Designing a minibinder for a type III secretion system chaperone

How do you grip a surface that is partly oily, partly charged and partly bare backbone? That is the problem posed by this site on a type III secretion system chaperone from Pseudomonadota. Its leucines and phenylalanine lie among glycines, with acidic side chains at one end and a fairly polar loop at the other. Covering nonpolar groups generally pays, but any polar group buried along with them needs a partner to replace the water it loses.

Target sequence: MTMDRQPLHPIVAHCMSAYAIPESALAHDGGVTIMVDDVYGLRLVPMAQGWLGVKSRLCLLPAPGDDRDELLLRCGGFAFGMLLNSPGSMVIDATGESLLLQMMLRPDCRAEGFADLLGDFVNALSAWRSVARAGGSL

The binder has 81 residues and three helices, and starts as: MAKSSSKMATEFIELLFELNQELQELKQNGEFPEDLPDETKEKIAKLKKIMKEFKKKFPSVKGEFDGSTRTFAENLAEFSE

Computed backbone of the complex, before any changes:
């Protein structure tokens, strides 16, 4: 029983209205998936203390080995050069199967500013996917 | 082979995530780029060391510090000396 755990995150509520997302599509964690420019699927996930995570997959990871290590080095080098110049950070998902781009929004982020951050994130995502896929035929 | 370098690759990505979080907070608090905490400087030094080791193992991997990504490296040079 989780009587106190259902306040909808303000940005999630905004996106549900803006993207006409029904309440039936709301995930158990209070998050939603939105599609930007018909090609970029983004997962919005409420986090502790009012933070909001925005995640998108860059690629599937190869099995552990030199190909995976080389991919992570290539992406990591790009990430290091892009620190503070691009929204988002690379993370390996919890299952170890995917490389994601993720940004974290502060609890005081307003819906008006979110649209600009989302645009910046989607632009970054295009570049990140290009780097992640450069050594593969994905 | 796929032994310690696989763990080092995962550590590399995790450290980059942590560093980005710390730098974003410092920037929002008005503390960046003037006085990076020692803890943050240590993470930057560790990342540079990991990148060096990986470039030895994968010399054909092009670094993404050319052109479009040099702004952060330039900033680091100012604060890491």
């Amino acid at each position: 029983m989780t009587m106190d755990r259902q306040p909808l995150h303000p940005i999630v509520a905004h996106c549900m209205s803006a993207y006409a997302i029904p309440e039936s599509a709301l995930a158990h964690d209070g998050g939603v998936t939105i599609m930007v420019d018909d090609v970029y699927g983004l997962r919005l996930v409420p986090m502790a203390q009012g933070w909001l995570g925005v995640k998108s997959r860059l690629c599937l990871l190869p099995a552990p080995g030199d190909d995976r290590d080389e991919l992570l080095l290539r992406c990591g080098g790009f990430a290091f050069g892009m620190l503070l110049n691009s929204p988002g950070s690379m993370v390996i998902d919890a299952t170890g199967e995917s490389l994601l781009l993720q940004m974290m929004l502060r609890p005081d982020c307003r819906a008006e500013g979110f649209a600009d951050l989302l645009g910046d994130f989607v632009n970054a995502l295009s570049a990140w996917r290009s780097v992640a896929r450069a050594g593969g035929s994905l | 082979m796929a032994k310690s370098s696989s763990k080092m690759a995962t550590e590399f990505i995790e450290l980059l995530f942590e560093l980005n979080q710390e730098l974003q907070e410092l920037k929002q608090n008005g503390e960046f780029p003037e006085d990076l905490p020692d803890e943050t400087k240590e993470k930057i030094a560790k990342l540079k060391k990991i990148m060096k080791e990986f470039k030895k193992k994968f010399p054909s991997v092009k670094g993404e510090f050319d052109g479009s990504t040099r702004t952060f490296a330039e900033n680091l040079a100012e604060f890491s000396e």

All structures and binding outcomes here are computed predictions, and none has been measured in an experiment. Each step makes one or more substitutions in the incumbent, the best design so far, and is judged against it.

Step 1. Problem: Does N75E strengthen or weaken the predicted complex? Solution: It does neither. Binder Asn75, on helix 3, has no lasting contact with the target, and neither does the glutamate. The new charge seems to have nothing to act on, and the incumbent stays.

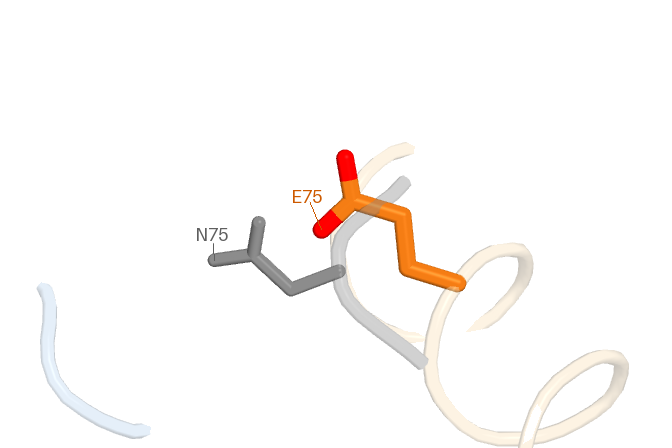
N75E, with no target residue near enough to draw; close-ups show the old side chain in gray, the new one in orange and target residues in blue. Throughout, dashed lines are the polar contacts of just the one model drawn; the text counts only contacts that most of the models share.

Step 2. Problem: What's the binding verdict on K27I? Solution: Indifferent, with no real change predicted. On binder helix 1, Lys27 only grazes target Leu84, whereas isoleucine rests against it. The nonpolar pairing looks sensible, but it brings no clear benefit in this design and is not kept.

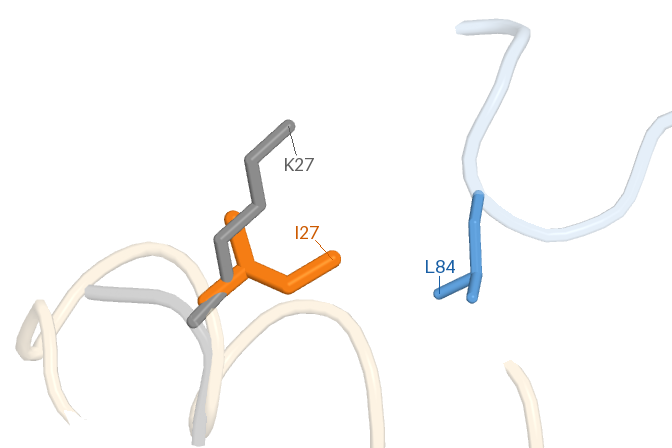
K27I beside target Leu84.

Step 3. Problem: What is the expected affinity change for F32L+L47W? Solution: A decrease. In the incumbent, loop residue Phe32 touches target Leu84, and Leu47 on helix 2 meets target Phe80. The variant cannot be placed reliably on the target, so its contacts are unknown. Tryptophan may be too bulky beside Phe80, but this step cannot separate the two substitutions. Both are dropped.

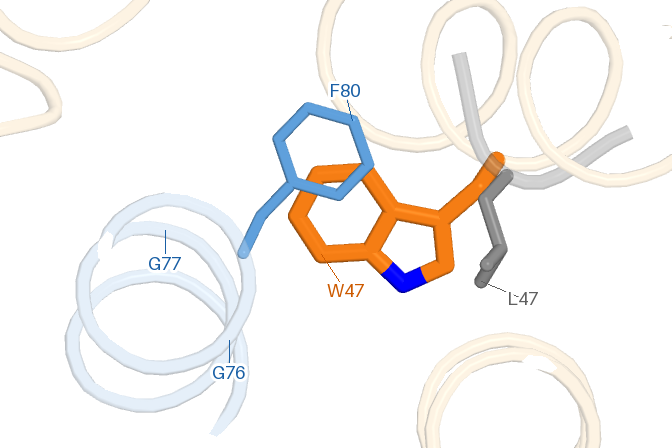
L47W with target Gly76, Gly77 and Phe80.

Step 4. Problem: What is the binding consequence of L47H? Solution: Reduced binding is predicted. Binder Leu47 is now replaced alone, and again no dependable bound arrangement emerges. Histidine and tryptophan both put a rigid ring containing nitrogen where leucine was, which suggests that target Phe80 prefers an aliphatic neighbour here. Leucine stays.

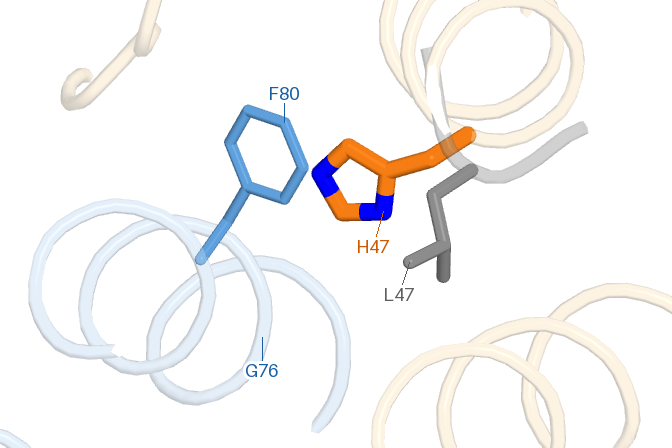
L47H with target Gly76 and Phe80.

Step 5. Problem: Does L26M+F32D disrupt association with the target? Solution: No, modelled association is essentially unaffected. Position 26 on binder helix 1 makes no persistent contact as either leucine or methionine. Aspartate at loop position 32 gives up the phenylalanine's contact with target Leu84, so that contact appears dispensable. The incumbent is unchanged.

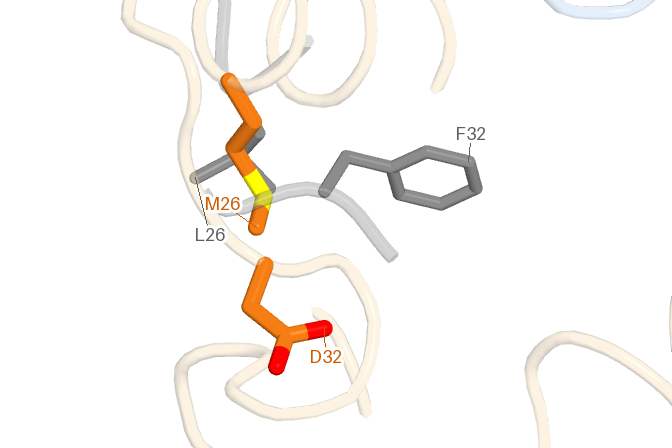
F32D and L26M, with the old binder overlaid on the new pose and no target residue near enough to draw.

Step 6. Problem: Does S6R+L16Q strengthen or weaken the predicted complex? Solution: It weakens it. On binder helix 1, Ser6 makes a backbone hydrogen bond with target Asp69, and Leu16 lies across target Gly76, Ala79 and Phe80. The variant yields no trustworthy pose. Burying glutamine's amide on that nonpolar patch is a plausible cost, although the arginine could also contribute. Neither is kept.

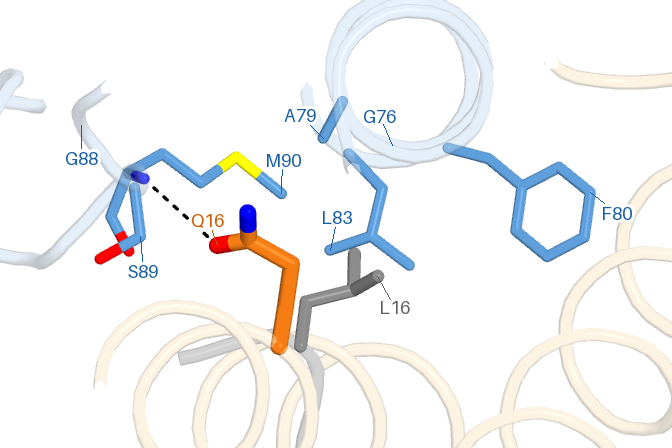
L16Q with nearby target residues, including Gly76, Ala79, Phe80 and Leu83.

Step 7. Problem: What's the binding verdict on K55W? Solution: Favorable, with much stronger binding predicted. Lys55 on binder helix 2 brushes target Leu73, and the tryptophan has no consistent target contact, so direct packing does not explain the gain. Elsewhere, binder Phe65 gains contact with target Leu73, and binder Ser68 hydrogen-bonds to the backbone of target Gly77. At target Ser89, binder Asn20 trades a hydrogen bond for packing, and binder Phe17 loses contact. Perhaps tryptophan changes how the binder's helices settle together. K55W is carried forward.

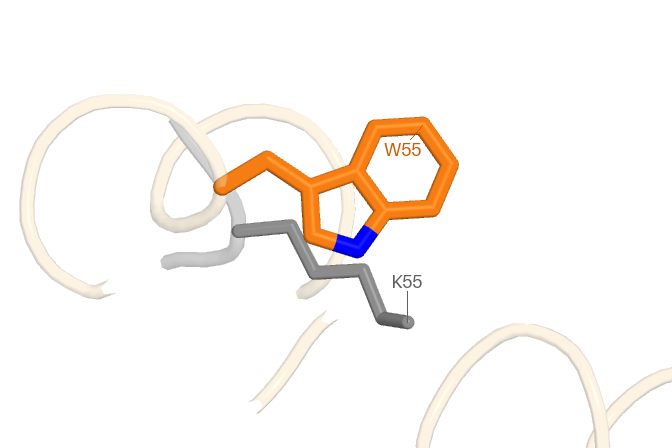
K55W, with no target residue close enough to show.

Step 8. Problem: What is the expected affinity change for F17L+L19Y+V61T+E64Y? Solution: A large decrease. On binder helix 1, Phe17 meets target Val91 and Leu19 meets target Leu83. On helix 3, Val61 touches target Arg74, and Glu64 lies against target Gly77 and Phe78. With all four altered and no reliable pose to inspect, the loss cannot be assigned to any one. All are discarded.

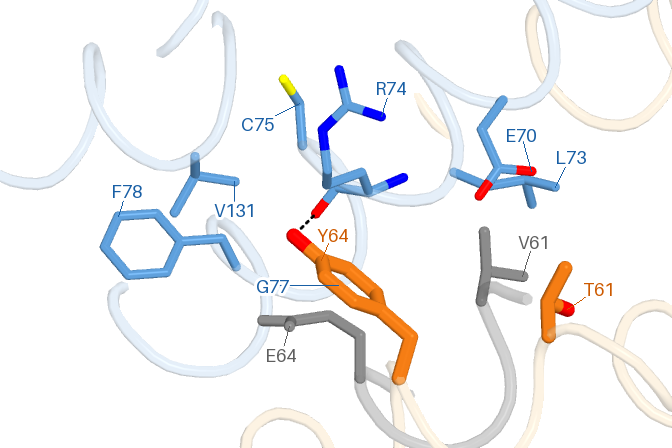
E64Y and V61T with target residues including Glu70, Leu73, Arg74, Gly77 and Phe78.

Step 9. Problem: What does L23K mean for binding? Solution: Predicted binding is greatly reduced. Leu23 on binder helix 1 nestles against target Leu83 and Leu84. Lysine still touches Leu84 and hydrogen-bonds to the target backbone at Leu83 and Ser86, while binder Gln28 gains contact with target Arg106. However, binder positions 20 and 23 both stop packing against Leu83, and binder Lys27 loses its bond to the Leu84 backbone. The new hydrogen bonds probably cannot repay the cost of putting a charge on an oily patch. Leu23 stays.

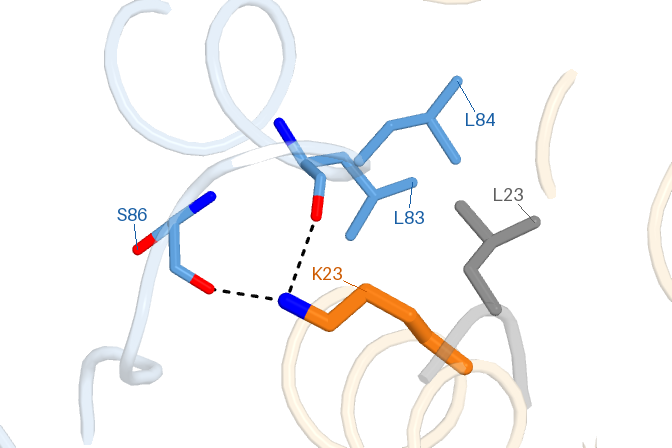
L23K with target Leu83, Leu84 and Ser86.

Step 10. Problem: Does F12V+F72L disrupt association with the target? Solution: No, predicted association is about the same. On binder helix 1, Val12 retains target Leu73 but no longer reaches Gly76 and Gly77. On helix 3, Leu72 covers target Phe80, Leu83 and Leu84, as phenylalanine did. Other contacts shift both ways: binder Phe17 regains target Ser89, for example, while binder Met51 leaves Phe80. Smaller nonpolar residues seem adequate here, but the incumbent holds.

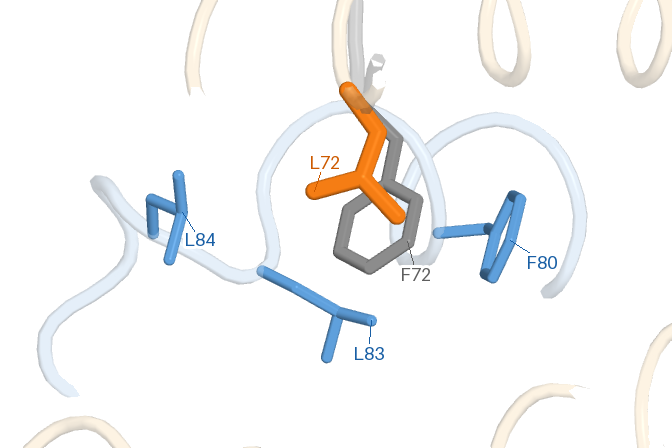
F72L with target Phe80, Leu83 and Leu84.

Step 11. Problem: Does K27I, now alongside Trp55, strengthen or weaken the predicted complex? Solution: It strengthens it. Binder Lys27 hydrogen-bonds to the backbone of target Leu84, and isoleucine replaces that bond with nonpolar packing. Along helix 1, binder Thr10 picks up target Ile92 and binder Phe17 picks up target Ser89 and Gln102, though binder Asn20 loses target Leu83. The same substitution is neutral in step 2, so its value seems to depend on the fit that K55W brings. K27I joins the incumbent.

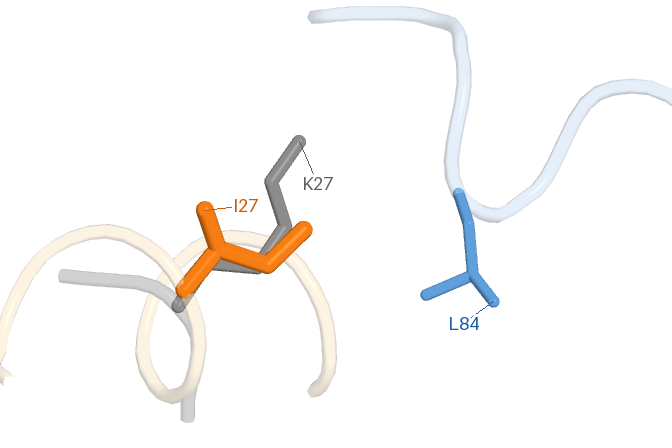
K27I and target Leu84.

Step 12. Problem: What's the binding verdict on A9V+I50L? Solution: Favorable, with stronger binding expected. On binder helix 1, Val9 keeps alanine's contacts with target Asp69 and Leu72 and adds Leu73. Position 50 on helix 2 has no stable target contact before or after. Binder Asn20 gains a hydrogen bond to the backbone of target Gly88, binder Gln21 meets target Met104, and binder Thr10 releases target Ile92. Valine filling spare room is an appealing explanation, but neither substitution is tested alone. Both are kept.

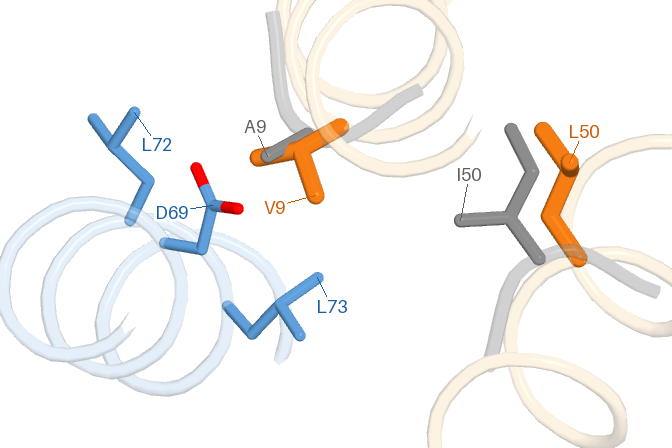
A9V and I50L with target Asp69, Leu72 and Leu73.

Step 13. Problem: What is the expected affinity change for N20F+F54Y+F65V+L76F? Solution: A steep decrease. Binder Asn20 hydrogen-bonds to the target backbone at Ser86 and Gly88. A phenylalanine ring lies against target Pro87, Gly88 and Ser89 but cannot make those bonds. On helix 2, Tyr54 preserves the contact with target Leu73. On helix 3, Val65 loses target Leu73 and Gly77, and Phe76 loses target Leu84. Binder Gln24 also gives up its bond to the Ser86 backbone. Lost hydrogen bonds and lost packing may both matter, and the set is rejected.

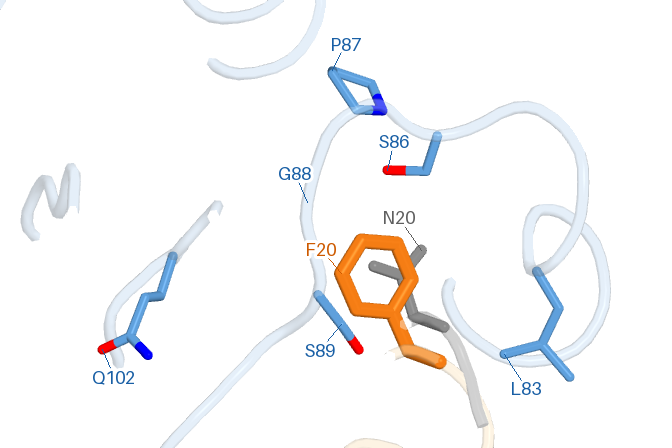
N20F with target residues including Ser86, Pro87, Gly88 and Ser89.

Step 14. Problem: What is the binding consequence of Q28H? Solution: Computed binding is essentially unaltered. Gln28 on binder helix 1 hardly reaches target Arg106, while histidine both leans on it and hydrogen-bonds to it. Binder Asn20 also gains a bond to the backbone of target Leu83. These polar contacts may be worth little more than the water they displace. Gln28 remains.

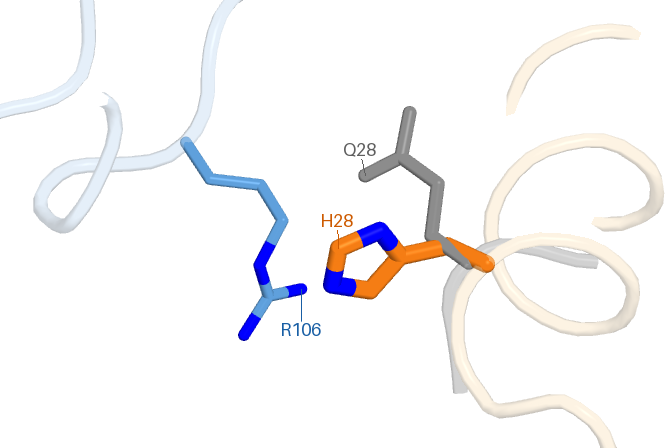
Q28H beside target Arg106.

Step 15. Problem: Does F17Y disrupt association with the target? Solution: Yes, predicted association is weaker. Binder Phe17 spans target strand residues Ser89, Val91, Gln102 and Met104, whereas tyrosine keeps only Ser89 and Val91. Binder Gln21 also loses Met104, and binder Asn20 exchanges contacts at target Ser86 and Gly88 for others at Leu83 and Ser89. The added hydroxyl may fit poorly and displace the ring. Phe17 is retained.

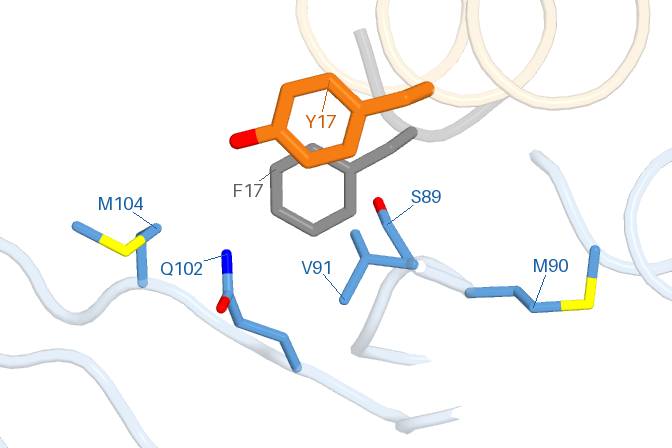
F17Y with target Ser89, Met90, Val91, Gln102 and Met104.

Step 16. Problem: Does F54L strengthen or weaken the modelled complex? Solution: It weakens it. Either side chain on binder helix 2 touches target Leu73, so the visible losses lie elsewhere. Binder Lys57 loses its salt bridge with target Asp66, and binder Phe17 leaves target Gln102. The larger ring may help brace the binder in position, and it stays.

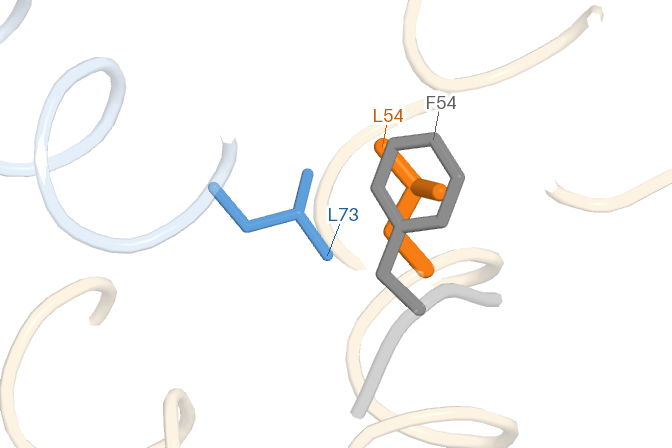
F54L beside target Leu73.

Step 17. Problem: What's the binding verdict on I13V+L19A+F58H+S68G? Solution: Favorable, with stronger binding predicted. On binder helix 1, Val13 keeps target Leu72 and Met90, while Ala19 nearly withdraws from target Leu83. Loop residue Phe58 lies against target Asp66, Asp69, Glu70 and Leu73; histidine keeps the last two and hydrogen-bonds to Glu70, plausibly a better match for this acidic corner. On helix 3, Gly68 loses serine's bond to the backbone of target Gly77 and only skims the surface. Elsewhere, binder Asn20 and Gln24 gain bonds to the target backbone at Leu83 and Leu84 respectively, and binder Ile44 reaches target Phe80. The salt bridge from binder Lys57 is lost, as is binder Glu64's contact with Gly77. Smaller side chains may allow a closer fit, but no single substitution can claim the gain. All four are kept.

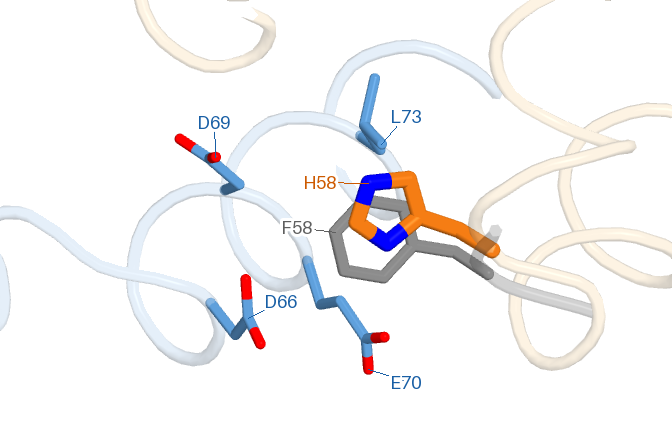
F58H with target Asp66, Asp69, Glu70 and Leu73.

The best design overall carries A9V+I13V+L19A+K27I+I50L+K55W+F58H+S68G. It is predicted to bind far better than the start, and its interface is modelled with confidence.

Final sequence: MAKSSSKMVTEFVELLFEANQELQELIQNGEFPEDLPDETKEKIAKLKKLMKEFWKKHPSVKGEFDGGTRTFAENLAEFSE

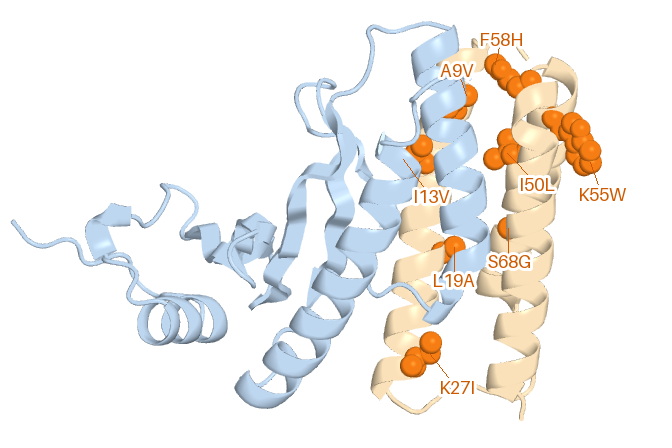
The whole final complex, with the target in pale blue, the binder in pale orange and side chains that differ from the start as orange spheres.

So what does this target want? The predictions favor a nonpolar face over its helical surface. Binder Val9, Phe12, Val13, Phe54 and Phe65 cover the region around target Leu72 and Leu73. Binder Leu16, Leu47 and Phe72 gather around target Phe80, and binder Leu23 and Ile27 cover the patch formed by target Leu83 and Leu84. Binder positions 12 and 72 tolerate smaller nonpolar residues, while phenylalanine is preferred to leucine at 54 and to tyrosine at 17, which faces the target's strands. Tryptophan is strongly favored at 55, apparently for an indirect reason.

Polar side chains are favored where they have partners: binder Asn20 and Gln24 along the target backbone around Leu83 to Ser86, and binder His58 beside target Glu70, although none is tested in isolation. The predictions argue against lysine at binder position 23 and histidine at 47 and, less certainly, against tryptophan at 47, glutamine at 16 and phenylalanine at 20. Above all, they favor keeping the nonpolar cover intact over trading it for extra hydrogen bonds.